# Side-chain requirements of a nanobody against Anaplasma nicotinate-nucleotide adenylyltransferase

Target sequence: MVVGIFGGSFDPPHEGHLHVASELAKLLRLDAVWWIVTVNPQKSKSAHSLADRISMVERIISGRMDMKVMCAGSPYSYEVVTNLQKRYTQTRFVWIAGSDTLSTMHKWYRWTELCKLLPMVLLERRGYVYNVLRMPFAVYMENERVSDLKFLLKRRRGWSIVRWKVCAASSTQIRRSAHQSA

Starting nanobody (VHH) sequence: QVQLVETGGGLVQPGGSLRLSCTASGFTIYKYAMNWVRQAPGKGLEWLSGIIAGADVTYYVDSVKGRFTISRDNAKNTLYLQMNSLQPDDTAVYFCARDFFFVRGALRPFDYWGQGTQVTVSS

A model of the two together, with the target as the first chain:
């Protein structure tokens, strides 16, 4: 089985989060997406309680039998991944996020090692792929970047960034075309 | 070096109360999801309650909600289960269990377990 790991504070979760999770689940043919809600150690910066954030994520993913909510005992993605791989030895994990995460990934605990543990896929929704590829993580980890998603998943390590298609980003145009073809 | 020790079990009459304690050593209880699980004679394991790592967020199986209360004392590194309105069906060995992850209402492979404490509800 192939499972996407979608970590975040989700404070609050919103349709943009569901969009990232849903699009990457389809693109990567994930069997499930596990939403890892961060127990924020700096609670003074949190707008919503952990209980509320969990409940709100549960509501957003309601009706998605391929999605579930979890919490982990660490805010560090490296520790979350190593514990998942240790516990679920028959599961292949893919770390998924929006590409805005690249602005902070170089500050993560053991960030240079994370994409060597599992494949990482980032969705760029606005077409700014070139700009986000200049972020420190993308520059430093360029040798681990893979553009072919099928090869990335078979390799089981490295990272990729995928651009939201122009047609998908222009949902009004897609909708007009569908109406005209009837 | 990680150890969980349950105490506070015993014999109690129907309608009575007991407080179970689970003292942890080798780790900080607040940093893990802590759970109470029971096993009735000849039956499988049943998840009862849990408290999330780093937060005072608690969950219960419906059959004990309102009767049982999970709590922890971080200064004593101890998890508690207050059990009220006990009935014969509550007779079981009660375990505390540690998990790095929390999933609401799910019995899971926990990484460390206590030895258990016997609770017997009988007239």
């Amino acid at each position: 089985m192939v499972v996407g790991i979608f970590g975040g504070s989700f404070d609050p979760p919103h349709e943009g989060h569901l969009h990232v999770a849903s699009e990457l689940a389809k693109l990567l043919r994930l069997d499930a997406v596990w939403w890892i809600v961060t127990v924020n150690p700096q609670k003074s910066k949190s707008a919503h309680s952990l209980a509320d954030r969990i409940s709100m994520v549960e509501r957003i993913i309601s009706g998605r039998m391929d999605m579930k909510v979890m919490c982990a005992g660490s805010p560090y993605s490296y520790e979350v991944v190593t514990n998942l791989q240790k516990r679920y030895t028959q599961t292949r994990f893919v770390w998924i996020a929006g590409s805005d995460t690249l602005s902070t990934m170089h500050k993560w605990y053991r960030w240079t090692e994370l994409c060597k543990l599992l494949p990482m896929v980032l969705l760029e929704r606005r077409g700014y792929v070139y700009n986000v590829l200049r972020m420190p993580f993308a520059v430093y980890m360029e040798n681990e970047r893979v553009s072919d998603l099928k090869f990335l998943l078979k390799r089981r390590r490295g990272w990729s960034i995928v651009r939201w298609k122009v047609c998908a980003a222009s949902s009004t145009q897609i909708r007009r075309s569908a109406h005209q073809s009837a | 070096q990680v150890q969980l020790v349950e105490t506070g079990g015993g014999l109690v009459q129907p309608g009575g109360s007991l407080r179970l304690s689970c003292t942890a050593s080798g780790f900080t209880i607040y940093k893990y999801a802590m759970n109470w699980v029971r096993q009735a004679p000849g039956k499988g394991l049943e998840w009862l309650s849990g408290i999330i790592a780093g937060a005072d967020v608690t969950y219960y199986v419906d059959s004990v909600k309102g009767r049982f209360t999970i709590s922890r004392d971080n200064a004593k590194n101890t998890l508690y289960l207050q059990m009220n309105s006990l009935q014969p069906d509550d007779t079981a060995v009660y375990f505390c269990a540690r998990d790095f992850f929390f999933v609401r209402g799910a019995l899971r492979p926990f990484d460390y377990w206590g030895q258990g404490t016997q609770v017997t509800v009988s007239s």

The site on the target, nicotinate-nucleotide adenylyltransferase from Anaplasma, centred on a strand and loop running from Lys68 to Ser74. It also took in helical surfaces carrying Leu50, Ala51, Ile54 and Glu58, and Asn83, Leu84 and Arg87. The starting nanobody met this site with its CDR2 and CDR3 loops. Residues are numbered sequentially along each chain, not by an antibody scheme.

All structures and binding effects described here were computed rather than measured. Each design was made from, and compared with, the best design up to that point, called the parent.

## CDR2 and CDR3 around the central strand

The first design combined two CDR3 mutations, Val103 to Asp and Pro109 to Val, and was predicted to diminish binding sharply. In the parent, Val103 had rested against target Met70, and the backbone of Pro109 had formed a hydrogen bond with target Arg87. The variant could not be placed reliably on the target. Lost nonpolar contact or a loop freed from proline's constraint might have been responsible, but the two effects could not be separated.

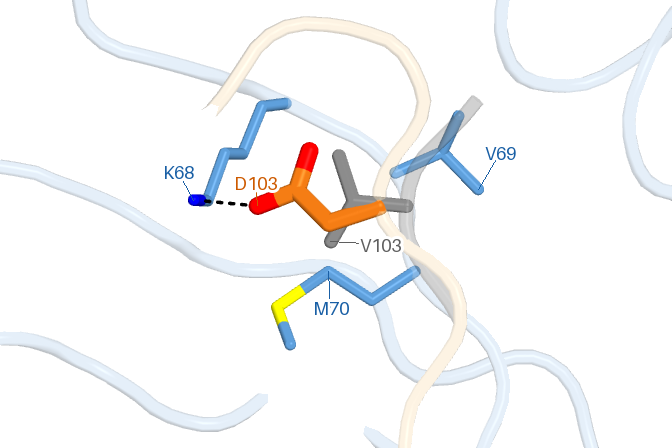
Binder Val103 to Asp, with the old side chain in gray, the new one in orange, and target Lys68, Val69 and Met70 in blue. Dashes in these pictures mark polar contacts in a single prediction; some don't hold up in repeat predictions, and the text doesn't count them.

Mutating Gly54 to Leu in CDR2 was predicted to boost binding. Glycine had only grazed target Val39, whereas leucine lay against both Val39 and Gly73. The added hydrocarbon probably covered loop surface that a residue without a side chain had left open. This design became the parent.

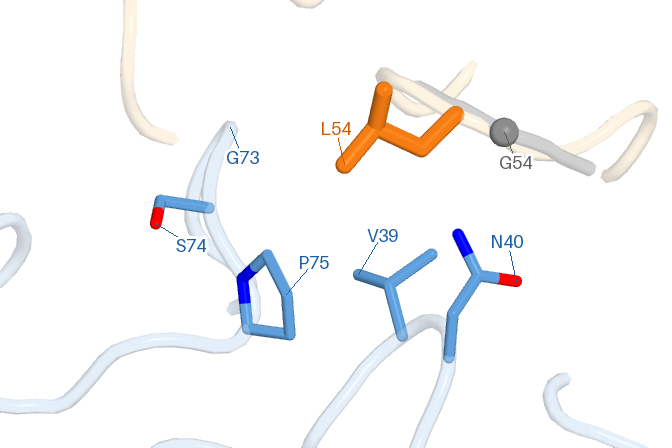
Binder Gly54 to Leu beside target Val39, Asn40 and Gly73.

A large predicted loss of binding followed from Phe102 to Arg in CDR3. Phe102 had shared a main-chain hydrogen bond with target Cys71, and the variant yielded no dependable model of the complex. Because arginine has the same backbone groups, that bond alone did not explain the result. The ring may have helped hold the loop in position.

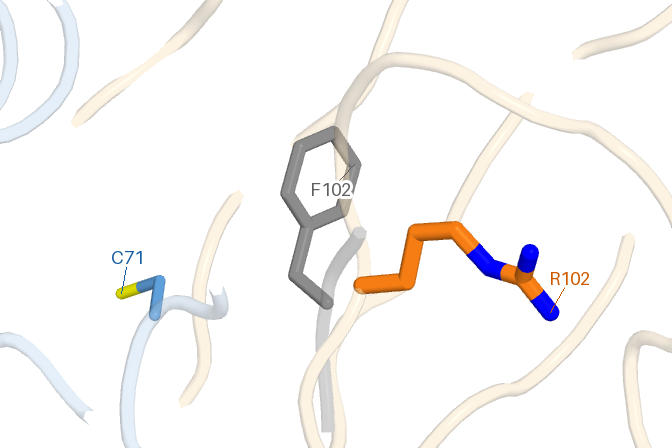
Binder Phe102 to Arg beside target Cys71.

Tyr59 to Asp in CDR2, paired with Phe102 to Gly, was also predicted to diminish binding greatly. Tyr59 had lightly touched target Ala51 and Ile54, and the variant's position on the target was uncertain. Glycine may have loosened the backbone that paired with target Cys71, while aspartate brought charge near a nonpolar patch, but neither could be singled out.

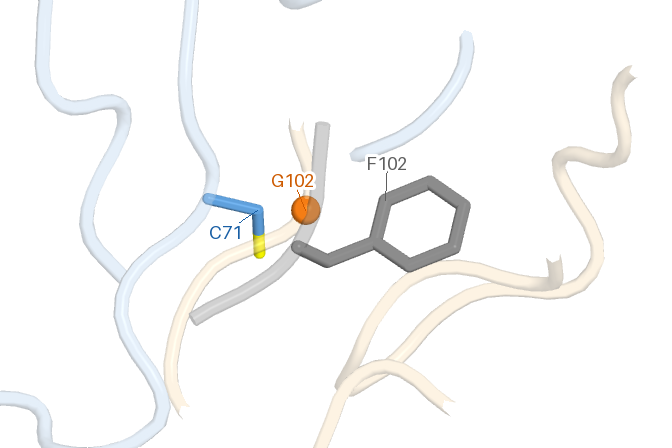
Binder Phe102 to Gly beside target Cys71.

## The surface around target Arg87

With Phe101 to Asp in CDR3, predicted binding fell steeply. The ring had sat among target Met70, Ala72, Asn83 and Leu84, bridging strand and helix, and no credible bound arrangement emerged without it. A short, charged side chain would probably fill little of this largely nonpolar space and pay heavily for shedding its water.

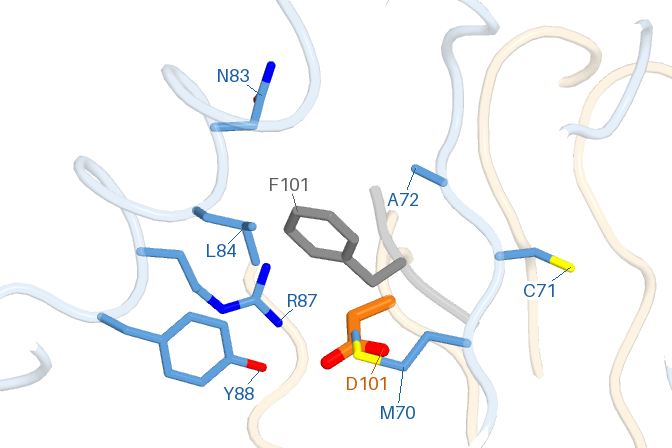
Binder Phe101 to Asp, laid onto the earlier design's pose, among target Met70, Ala72, Asn83 and Leu84.

The design carrying Arg108 to Ile in CDR3 was predicted to boost binding. Arg108 had been close to two positively charged target residues, Lys68 and Arg87, whereas isoleucine made no persistent contact with the target. The gain therefore seemed to come from relieving repulsion. The mutation was carried forward alongside Leu54.

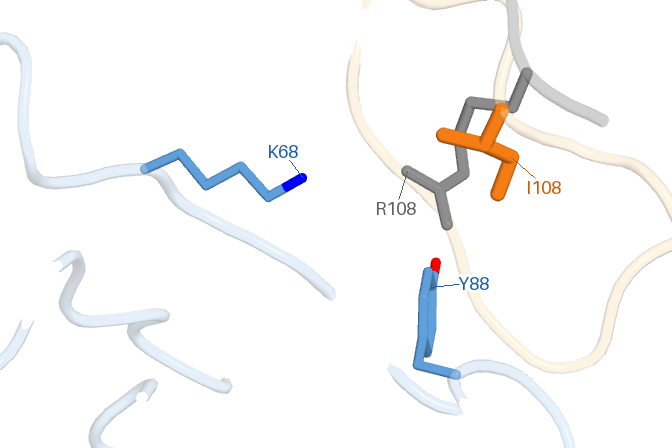
Binder Arg108 to Ile with target Lys68 and Tyr88.

Together, Ala55 to Ser in CDR2 and Asp99 to Ser in CDR3 boosted predicted binding. Ser55, like alanine, only brushed target Val39 and Leu50. Ser99 gave up the aspartate's salt bridge to target Arg87 and formed no lasting contact in its place.

Elsewhere, binder Phe100 and Phe101 settled against target Arg87, and binder Tyr59 against target Ile54. Binder Leu54 lost its packing with target Gly73, as did binder Phe100 with target Ala72, and the hydrogen bond between binder Pro109 and target Arg87 disappeared. The new aromatic contacts may have outweighed these losses, although neither mutation could be credited alone. Both serines entered the parent.

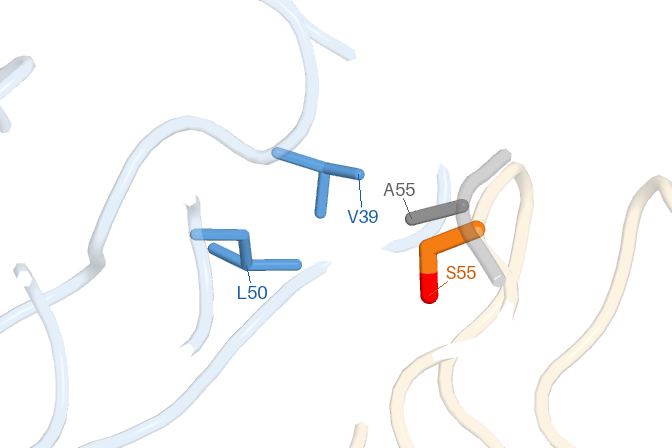
Binder Ala55 to Ser beside target Val39 and Leu50.

## The patches at target Leu50 and Met70

Changing Ser55 to Leu was predicted to diminish binding severely. Serine had skimmed target Val39 and Leu50, and with leucine the nanobody had no well-defined placement. Since both alanine and serine had been accommodated, the position probably had room only for a small residue.

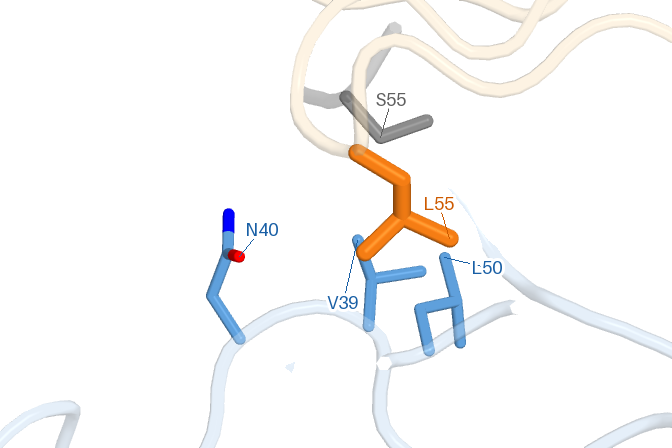
Binder Ser55 to Leu, laid onto the earlier design's pose, near target Val39, Asn40 and Leu50.

Phe101 to Met greatly diminished predicted binding. In this parent the ring contacted target Met70, Ala72, Val80, Asn83, Leu84 and Arg87, of which methionine kept only Met70 and Leu84. Binder Phe100 also lost its packing against target Gly73 and Ser74, and binder Tyr59 against target Ile54. Binder Tyr32 gained contact with target Ser74 and Glu79, including a hydrogen bond to the latter, but did not compensate. Taken with the aspartate result, this suggested that the site needed the breadth of a ring as well as hydrophobicity.

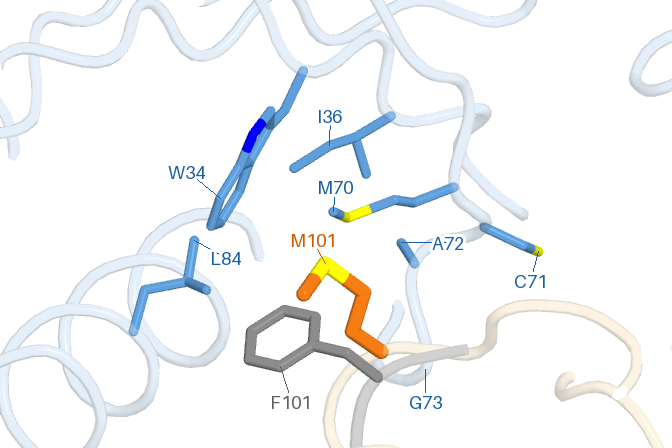
Binder Phe101 to Met among target Trp34, Ile36, Met70, Ala72 and Leu84.

A design joining Thr28 to Pro in CDR1 with Ile52 to Ala in CDR2 was predicted to diminish binding substantially. Neither residue at position 28 engaged the target consistently. Ile52 had lain against target Leu50 and Cys71, whereas alanine scarcely reached Cys71. Binder Leu54, Phe100 and Phe102 gained packing with target Val39, Ala72 and Cys71, respectively. A gap left by alanine was a plausible cause of the loss, though an effect of proline on CDR1 was not excluded.

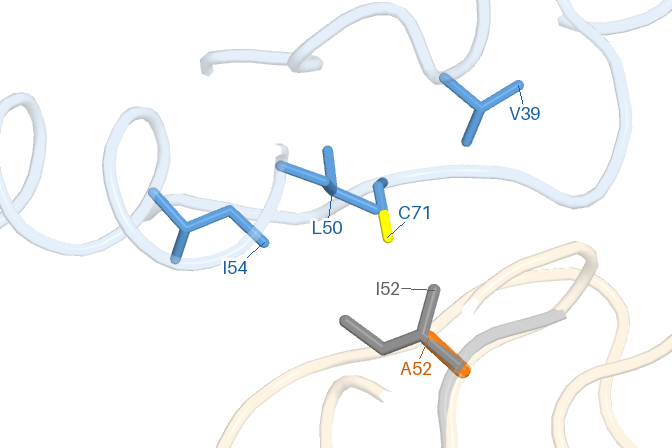
Binder Ile52 to Ala with target Val39, Leu50, Ile54 and Cys71.

Val103 to Glu left predicted binding essentially unchanged. Glutamate preserved valine's contacts with target Lys68 and Met70 and added a salt bridge to Lys68. The cost of partly desolvating the charges may have cancelled their attraction. Negative charge was thus tolerated here, making it an unlikely sole explanation for the earlier design containing Asp103. The parent kept valine.

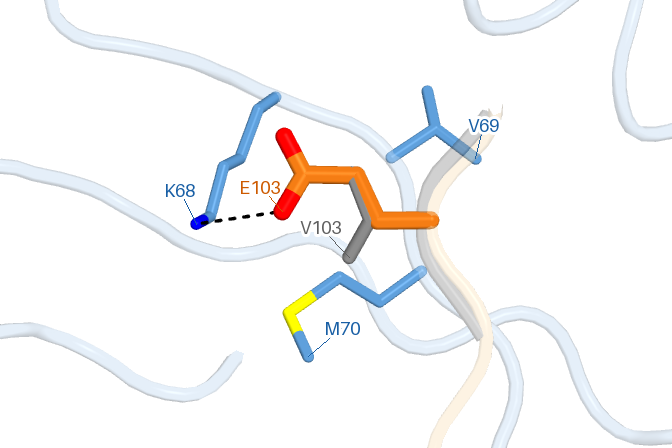
Binder Val103 to Glu beside target Lys68, Val69 and Met70.

When Ile52 to Ala was combined with Ile108 to Leu, binding was predicted to diminish sharply. Leucine, like isoleucine at position 108, made only glancing contact with target Tyr88. Ala52 again lost target Leu50 and hardly met Cys71. Binder Tyr59 lost its packing with target Ile54, while binder Leu54 and Phe100 gained packing with target Val39 and Ala72, respectively. The similar outcome of both Ala52 designs pointed to their shared mutation, although it was never tested alone.

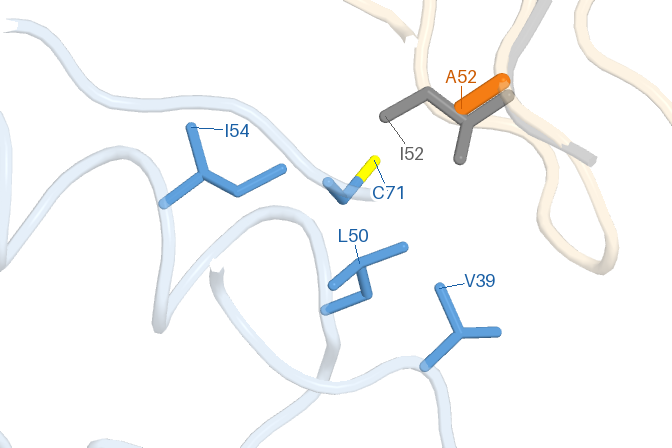
Binder Ile52 to Ala near target Val39, Leu50, Ile54 and Cys71.

## CDR2 and the loops at target Val39 and Gly73

Leu54 to Lys was predicted to diminish binding by a wide margin. In the parent, the backbone of Leu54 formed a hydrogen bond with target Asn40, but the variant gave no trustworthy complex. Lysine could in principle make the same bond, so the likelier difficulty was its charge beside the nonpolar target Val39.

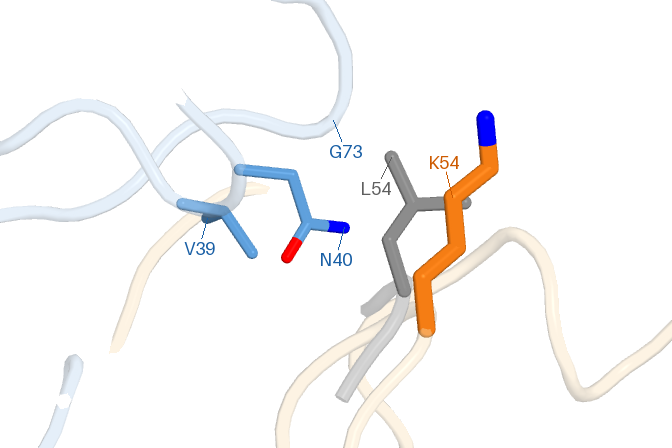
Binder Leu54 to Lys, laid onto the earlier design's pose, near target Val39, Asn40 and Gly73.

The paired mutations Ile52 to Leu and Leu54 to Ile strongly diminished predicted binding. Leu52 still contacted target Leu50 and Cys71, while binder Ile54 lay against target Val39 without the backbone hydrogen bond to target Asn40. These modest changes did not readily explain so large an effect. Side-chain branching may have influenced the shape of CDR2 at either position.

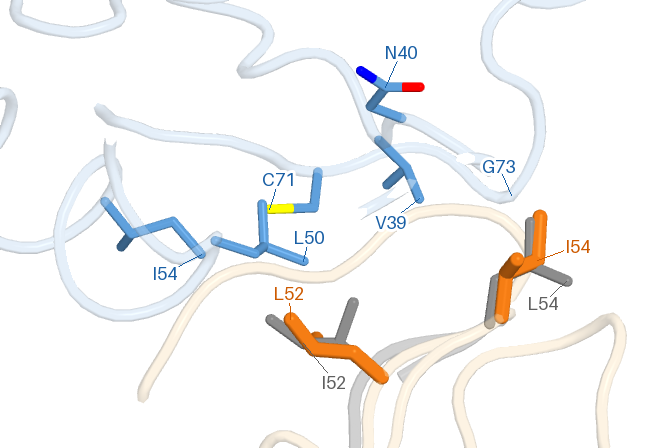
Binder Ile52 to Leu and Leu54 to Ile with target Val39, Asn40, Leu50 and Cys71.

For Ala53 to Leu in CDR2 together with Phe101 to Pro, the prediction was greatly diminished binding. Ala53 had only grazed target Val39 and Gly73, whereas Phe101 had reached from target Met70 across to Arg87. No reliable bound structure was obtained. Proline removed the ring and constrained the backbone, which may have sufficed given the other substitutions at position 101, but crowding by Leu53 could have contributed.

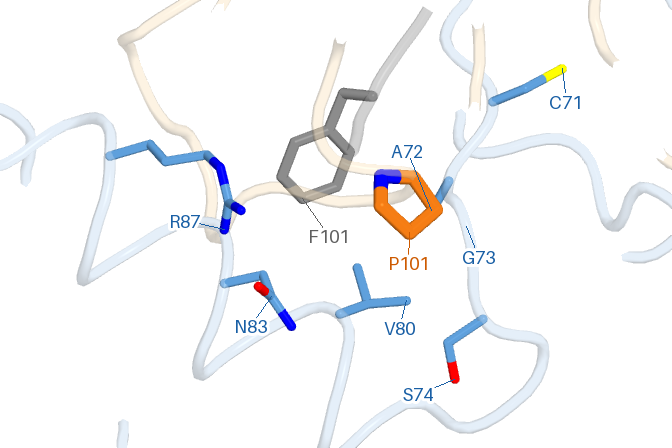
Binder Phe101 to Pro, laid onto the earlier design's pose, among target Ala72, Val80, Asn83 and Arg87.

## The interface as a whole

The best design carried Gly54 to Leu, Ala55 to Ser, Asp99 to Ser and Arg108 to Ile, which together were predicted to boost binding greatly over the start.

Final nanobody sequence: QVQLVETGGGLVQPGGSLRLSCTASGFTIYKYAMNWVRQAPGKGLEWLSGIIALSDVTYYVDSVKGRFTISRDNAKNTLYLQMNSLQPDDTAVYFCARSFFFVRGALIPFDYWGQGTQVTVSS

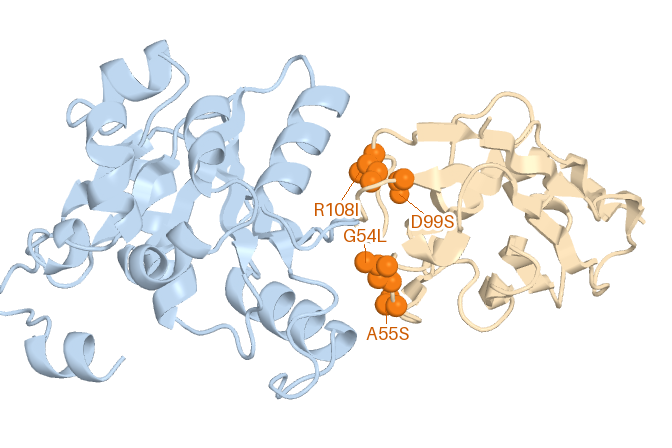
The final complex, with the target in pale blue, the binder in pale orange and the side chains that differ from the start as orange spheres.

The predictions favored an aromatic core in CDR3. Binder Phe101 filled the space between target Met70 and the helix bearing Leu84, while Phe100 and Phe102 formed main-chain hydrogen bonds with target Gly73 and Cys71. Around this core, binder Arg104 paired with target Glu58, binder Asp111 paired with target Arg87, and binder Pro109 rested against target Arg87 and Tyr88. Binder position 103 accepted valine or glutamate, and position 108 favored uncharged isoleucine over arginine. A salt bridge from position 99 was dispensable, at least alongside Ser55.

In CDR2, the predictions favored closely fitted hydrophobic residues: Ile52 and Val57 against target Leu50, Tyr59 against target Ile54, and Leu54 by the target's Val39 and Asn40 loop, with a small residue at position 55. They argued against replacing binder Phe101 or Phe102, enlarging residue 55, or placing positive charge at 54 or 108. On the less direct evidence of paired mutations, they also disfavored shortening Ile52 or exchanging the isomers at 52 and 54.